Interviewer: How can a small helical binder grip a surface that mixes hydrophobic side chains with exposed backbone groups needing hydrogen bonds? That is the problem at this site on a thioredoxin family protein from Bacillota.

The target is: MSFFSFGKKKNTETEQEANTPAANAGHAIASVKILGSGCASCNQLEKATKEALQERGLSVEIEHVRDFADISAYGVMSTPALVVNETVLSFGKVLKKKDVLALLETFAGTAGQ

The starting binder is: SFEAEEFVRVARENVEEFRERFMRILRGEPGVPEELIEPLEDEEILYKAAYNRVKNAMAQGNERLLRRLRELRDELRN

Folding the sequences together gives this model.
């Protein structure tokens, strides 16, 4: 057996071709969006997300995307949806602050992965 | 992802049939609002949605949807 069979895992930094926040790598949160028409569920998700960002000490502004054409382009078929650095982290559910914190920590690569 | 890019490449080669069948797949999902499907009449929105639908399905482990999308890709490719 040889060492080159592990060469494929050397792609730990595999992707920098994420277009939107290439300069900030996939771990730095650069943009946060809420997708939804402005219903109560959408506002609840936005509030939970704002609270989670504040708890992590992040000052990233939240954009609320309401136009159905723009929402549809993200490939979600239910709302509300949470998008971080142009990656859909959740759709079709209203997350609580603790759930959003967990998603943000996983996205940021808080360790072990 | 490369799979999502390949899906869109196939879509561009036969956009009329791709749109009809892609929309049928989406309408087959329970509870999907028409307000999110109607914009797919626009080609740019269609391609972005197609790309992201594959990407989202892979990230969420939605194997049923991935199978349907891959079948569509393969049938349009011949």
């Amino acid at each position: 057996m040889s060492f080159f069979s592990f060469g494929k895992k050397k792609n730990t930094e595999t992707e920098q071709e994420a277009n939107t926040p290439a300069a900030n790598a996939g771990h730095a949160i650069a943009s946060v969006k809420i997708l939804g028409s402005g219903c109560a569920s959408c506002n609840q998700l936005e509030k939970a997300t704002k609270e989670a960002l504040q708890e992590r000490g992040l000052s990233v502004e939240i954009e609320h995307v309401r136009d159905f054409a723009d929402i549809s382009a993200y490939g979600v078929m239910s709302t509300p949806a949470l998008v971080v650095n142009e990656t859909v982290l959740s759709f079709g559910k209203v997350l609580k602050k603790k759930d959003v914190l967990a998603l943000l920590e996983t996205f940021a690569g808080t360790a072990g992965q | 992802s490369f799979e999502a890019e390949e899906f869109v490449r196939v879509a561009r080669e036969n956009v009329e049939e791709f749109r009809e069948r892609f929309m049928r797949i989406l309408r087959g999902e329970p509870g999907v609002p028409e307000e999110l499907i109607e914009p797919l009449e626009d080609e740019e929105i269609l391609y972005k949605a197609a790309y992201n639908r594959v990407k989202n399905a892979m990230a969420q482990g939605n194997e049923r949807l991935l199978r349907r999308l891959r079948e569509l890709r393969d049938e349009l490719r011949n």

Designer: It must cover the greasy parts without leaving buried polar groups unpaired. All structures here are models, so every binding effect is a prediction, not a measurement.

Interviewer: What does M58R do in the binder's fourth helix?

Designer: Predicted affinity is about the same. Neither methionine nor arginine keeps contact with the target, so the starting design remains the current lead.

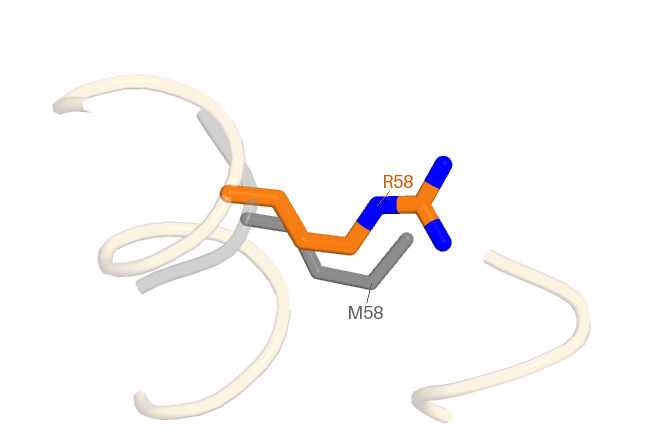
M58R, with no target residue nearby; close-ups show the old side chain gray, the new one orange and target residues blue. The close-ups each come from a single predicted structure, whose polar contacts are dashed; the text follows the consensus of the predictions, so the two can differ.

Interviewer: And L26K, in the second helix?

Designer: The calculation strongly disfavors it. Leu26 only grazes target Met77, yet with lysine no reliable binding pose emerges. A charge may be unwelcome in these hydrophobic surroundings.

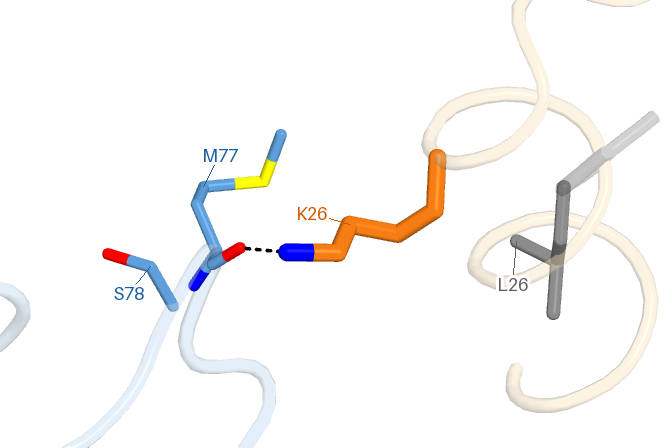
L26K beside target Met77 and Ser78.

Interviewer: What about A49I, in the fourth helix?

Designer: It is expected to reduce affinity sharply. Ala49 lightly touches target Ser72, Ala73 and Gly75, and the isoleucine variant has no dependable pose. There is probably too little room for a branched side chain.

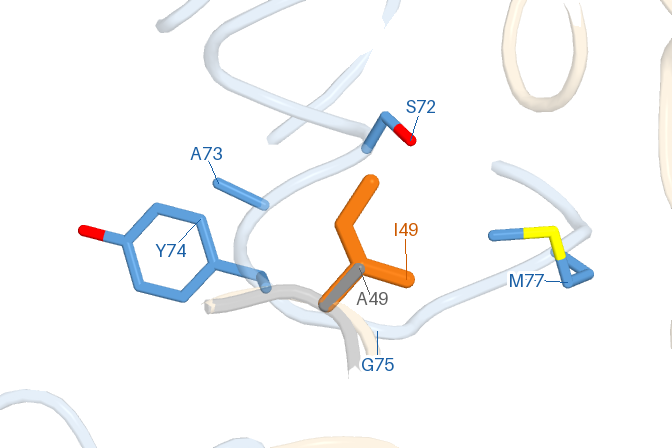
A49I laid onto the earlier pose, with target Ser72 through Gly75 and Met77.

Interviewer: How does the loop replacement V32A fare?

Designer: It is heavily disfavored by the calculation. Val32 rests against target Met77, and with alanine the model cannot place the binder convincingly. Losing two methyl groups plausibly strips hydrophobic cover from that methionine.

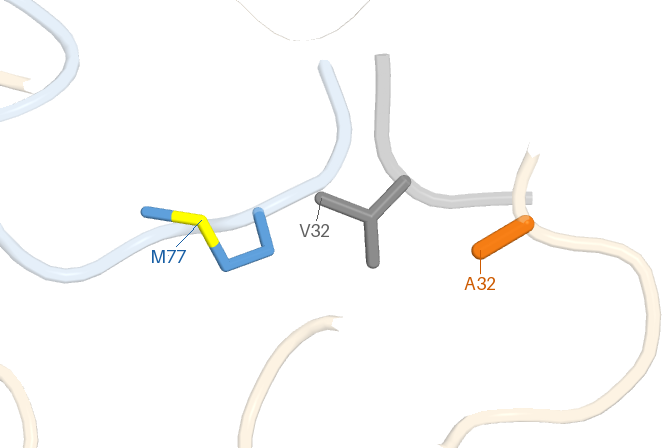
V32A laid onto the earlier pose, with target Met77.

Interviewer: What happens with K48V, in the fourth helix?

Designer: A large drop in affinity is expected. Lysine and valine both touch target Ala73, but the binder shifts its pose. Valine is short and branches beside the backbone, so it may suit the helix or this contact poorly.

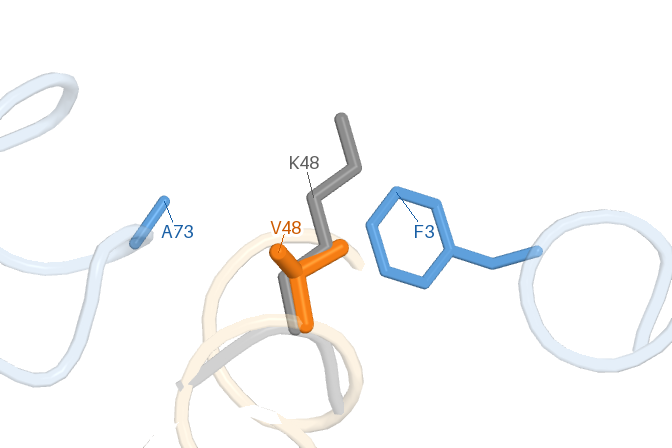
K48V with target Phe3 and Ala73, the old binder laid onto the new pose.

Interviewer: And A59R, farther along that helix?

Designer: This replacement is expected to enhance affinity. Ala59 has no lasting target contact, whereas arginine reaches Thr87 on a target strand. Its length seems to extend the interface, while its charged tip could stay near water. This variant becomes the current lead.

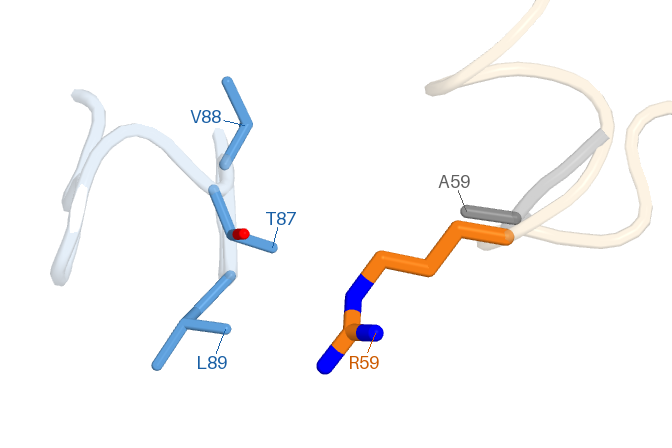
A59R with target Thr87, Val88 and Leu89.

Interviewer: What does E3D do in the first helix?

Designer: The calculation disfavors it. Neither residue holds a target contact, so the interface offers no explanation, although aspartate generally supports helices less well than glutamate.

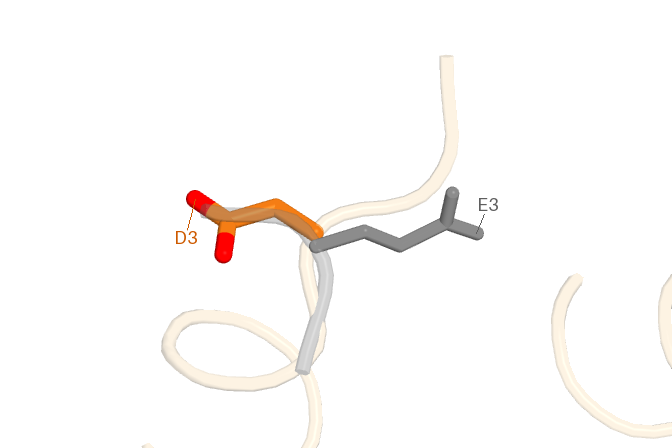
E3D, with no target residue close enough to draw.

Interviewer: And E5L, in the same helix?

Designer: It is expected to reduce affinity greatly. Both glutamate and leucine lack steady contact with the target, which leaves the loss unexplained.

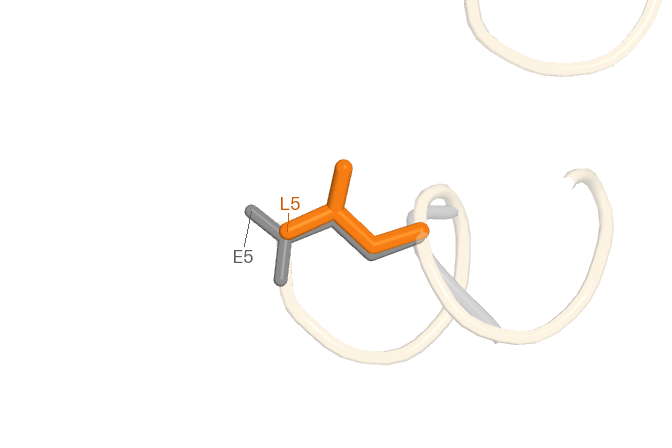
E5L, the old binder laid onto the new pose, with no target residue nearby.

Interviewer: How does L36F work out in the third helix?

Designer: It is disfavored by the calculation. Leu36 nestles against target Phe68, Ile71, Val76 and Met77, with a backbone hydrogen bond to Ser72. Phenylalanine keeps most of this but trades Val76 for Ser78 and Thr79. The ring apparently fits less well, reaching toward more polar neighbors.

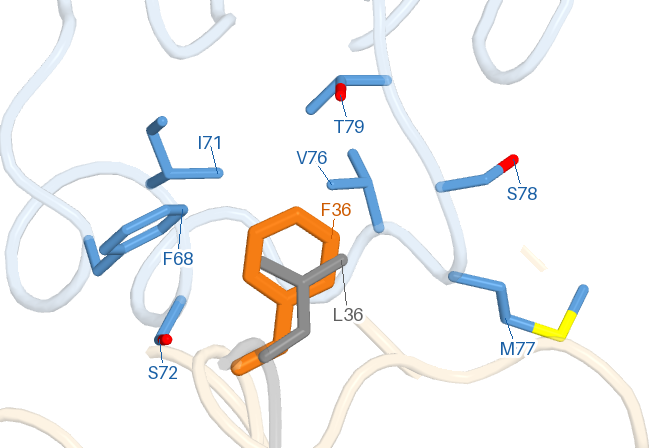
L36F with target Phe68, Ile71, Ser72 and Val76 through Thr79.

Interviewer: What about S1T, at the binder's amino terminus?

Designer: Lower affinity is expected. Neither serine nor threonine engages the target consistently, so contacts do not reveal why.

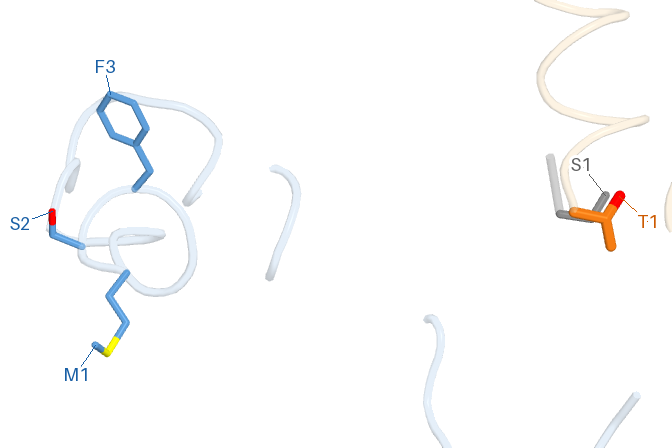
S1T with target Met1, Ser2 and Phe3.

Interviewer: And N56Q, in the fourth helix?

Designer: It is expected to reduce affinity. Asn56 hydrogen-bonds to the backbone of target Tyr74 and Gly75 and leans on Val88. Glutamine loses the Gly75 bond, although binder Ile45 gains contact with target Ser72. The longer amide seems unable to serve both backbone partners.

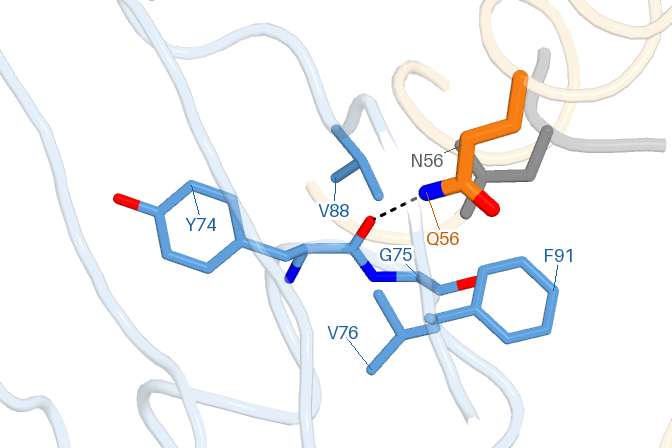
N56Q with target Tyr74, Gly75, Val76, Val88 and Phe91.

Interviewer: What does Q60E do, a helical turn away?

Designer: The calculation is essentially indifferent. In the current lead, Gln60 brushes target Val88 and Phe91, while glutamate lies more firmly against Phe91. That brings no clear predicted gain, so glutamine stays.

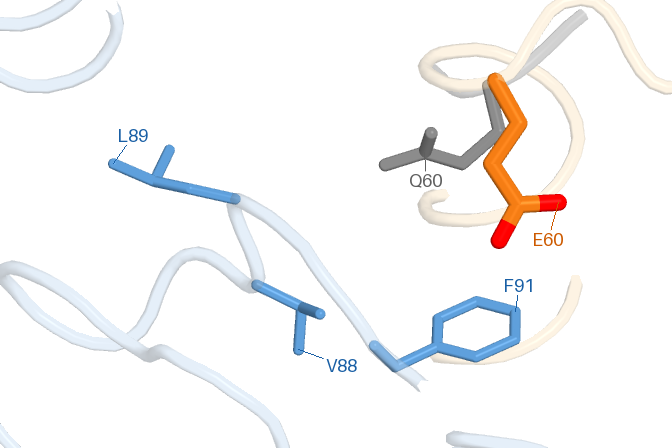
Q60E with target Val88, Leu89 and Phe91.

Interviewer: How about L40N, in the third helix?

Designer: A steep loss of affinity is expected. Leu40 makes only glancing contact with target Ser72, but asparagine leaves no trustworthy pose. Perhaps the leucine mainly supports the binder's own hydrophobic packing.

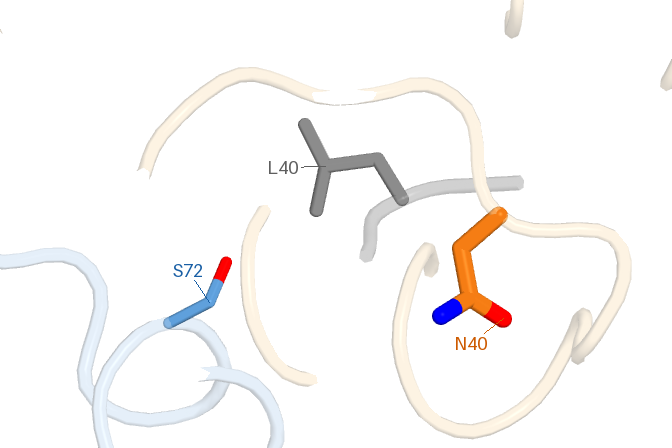
L40N laid onto the earlier pose, with target Ser72.

Interviewer: Back in the fourth helix, what about N56M?

Designer: The calculation disfavors it. Methionine touches target Gly75, Val76, Val88 and Phe91 but forfeits both of asparagine's backbone bonds. Elsewhere, binder Ile45 meets target Ser72, and binder Arg59 hydrogen-bonds to the target's Val88 backbone. Together with the glutamine variant, this suggests that the original pair of bonds outweighs added contacts.

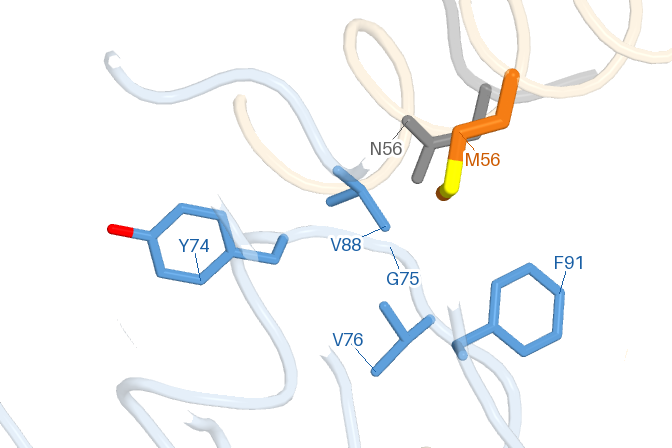
N56M with target Tyr74, Gly75, Val76, Val88 and Phe91.

Interviewer: And R53I, in that same helix?

Designer: It is favored by the calculation. Arg53 lies against target Gly75 and Met77 and hydrogen-bonds to the Val76 backbone. Isoleucine retains only the Met77 contact. A compact hydrocarbon probably suits that methionine better than a flexible, charged chain that is costly to take out of water. This variant is now the current lead, with Arg59 retained.

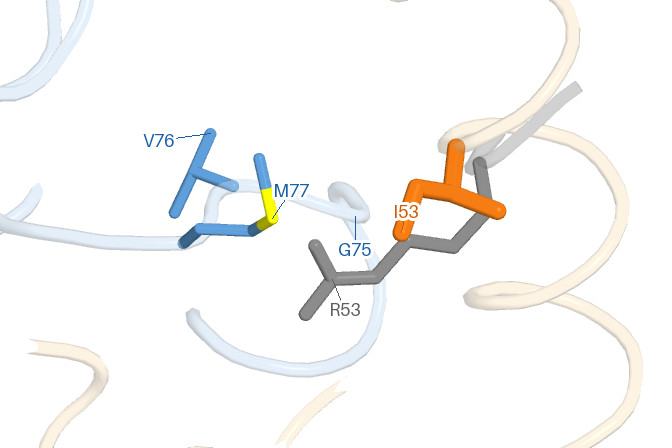
R53I with target Gly75, Val76 and Met77.

Interviewer: What happens with E29Y, in a loop?

Designer: Expected affinity hardly moves. Glutamate and tyrosine both touch target Met77, while binder Leu36 loses its contact with target Phe68. The ring offers no evident net benefit, so Glu29 stays.

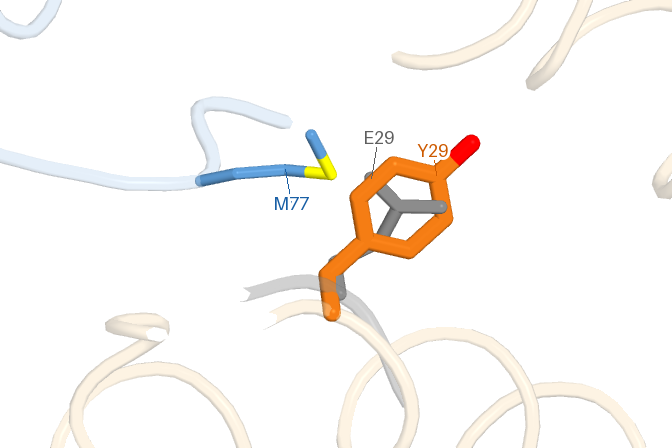
E29Y with target Met77, the old binder laid onto the new pose.

Interviewer: And K48L, in the fourth helix?

Designer: It is neutral in the calculation. Leucine preserves lysine's contact with target Ala73, so positive charge appears dispensable here. Valine's earlier loss may therefore reflect its shape or weaker helix preference, though it arose in a different lead. Lys48 is kept.

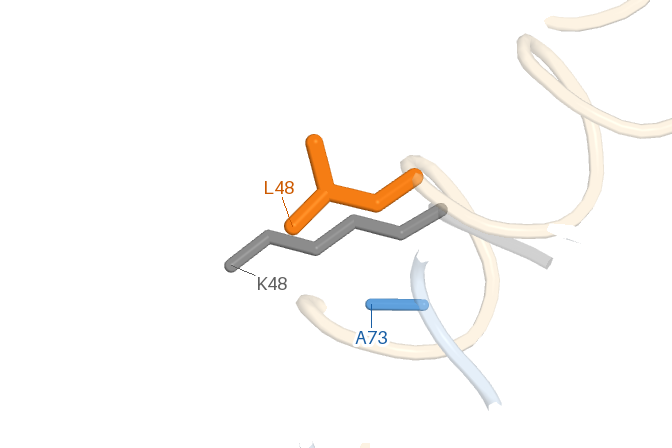
K48L with target Ala73.

Interviewer: What does Q60L do in that helix?

Designer: No real change in affinity is expected. Leucine meets target Phe91 as glutamine does. Binder Leu36 gains packing against target Ser72, while binder Ile53 loses touch with target Met77. The current lead stands.

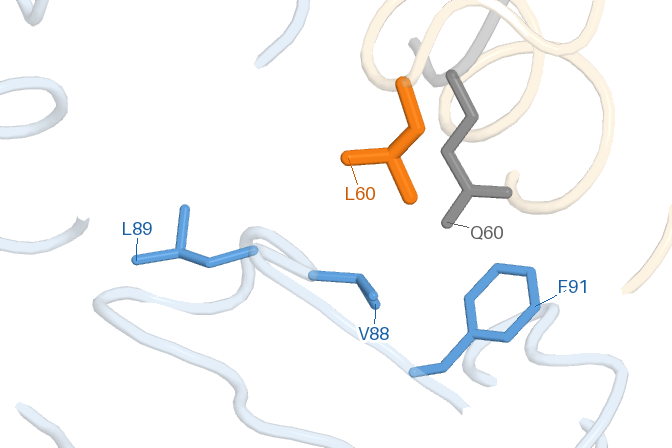
Q60L with target Val88, Leu89 and Phe91.

Interviewer: Which design comes out best overall?

Designer: The one carrying A59R and R53I. The calculation favors it greatly over the start and models its interface with confidence.

Its sequence is: SFEAEEFVRVARENVEEFRERFMRILRGEPGVPEELIEPLEDEEILYKAAYNIVKNAMRQGNERLLRRLRELRDELRN

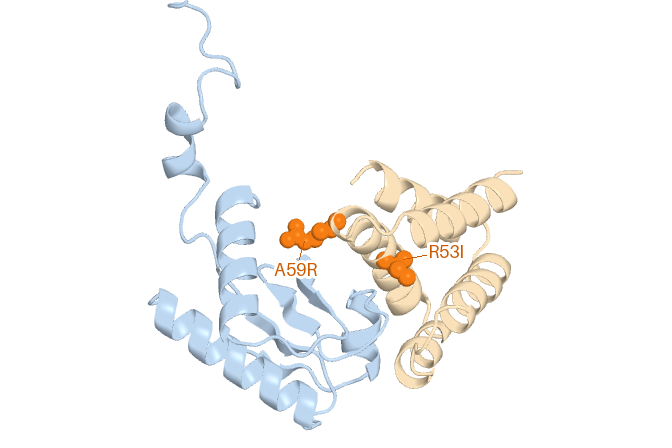
The final complex, target pale blue and binder pale orange, with side chains that differ from the start as orange spheres.

Interviewer: So what does this target want from a binder?

Designer: The predictions favor a largely hydrophobic collar around target Met77, formed by binder Leu26, Val32, Leu36, Ile53 and Leu65, with Glu29 alongside. Leucine suits position 36 better than phenylalanine. Binder Glu35, Pro39, Ile45 and Lys48 line the target helix from Phe68 to Ala73.

For polar anchors, the models use binder Asn52 against the target's Ala73 backbone and favor Asn56 against that of Tyr74 and Gly75. Toward the target's strands, they prefer a long arginine at binder position 59 reaching Thr87, while position 60 accepts glutamine, glutamate or leucine beside Phe91.

In the binder, the predictions argue against charge at 26, shrinking Val32, a polar residue at 40, valine at 48, bulk at 49 and replacing Asn56. They also disfavor the replacements tried near its amino terminus, so lacking a target contact does not make a position free to change.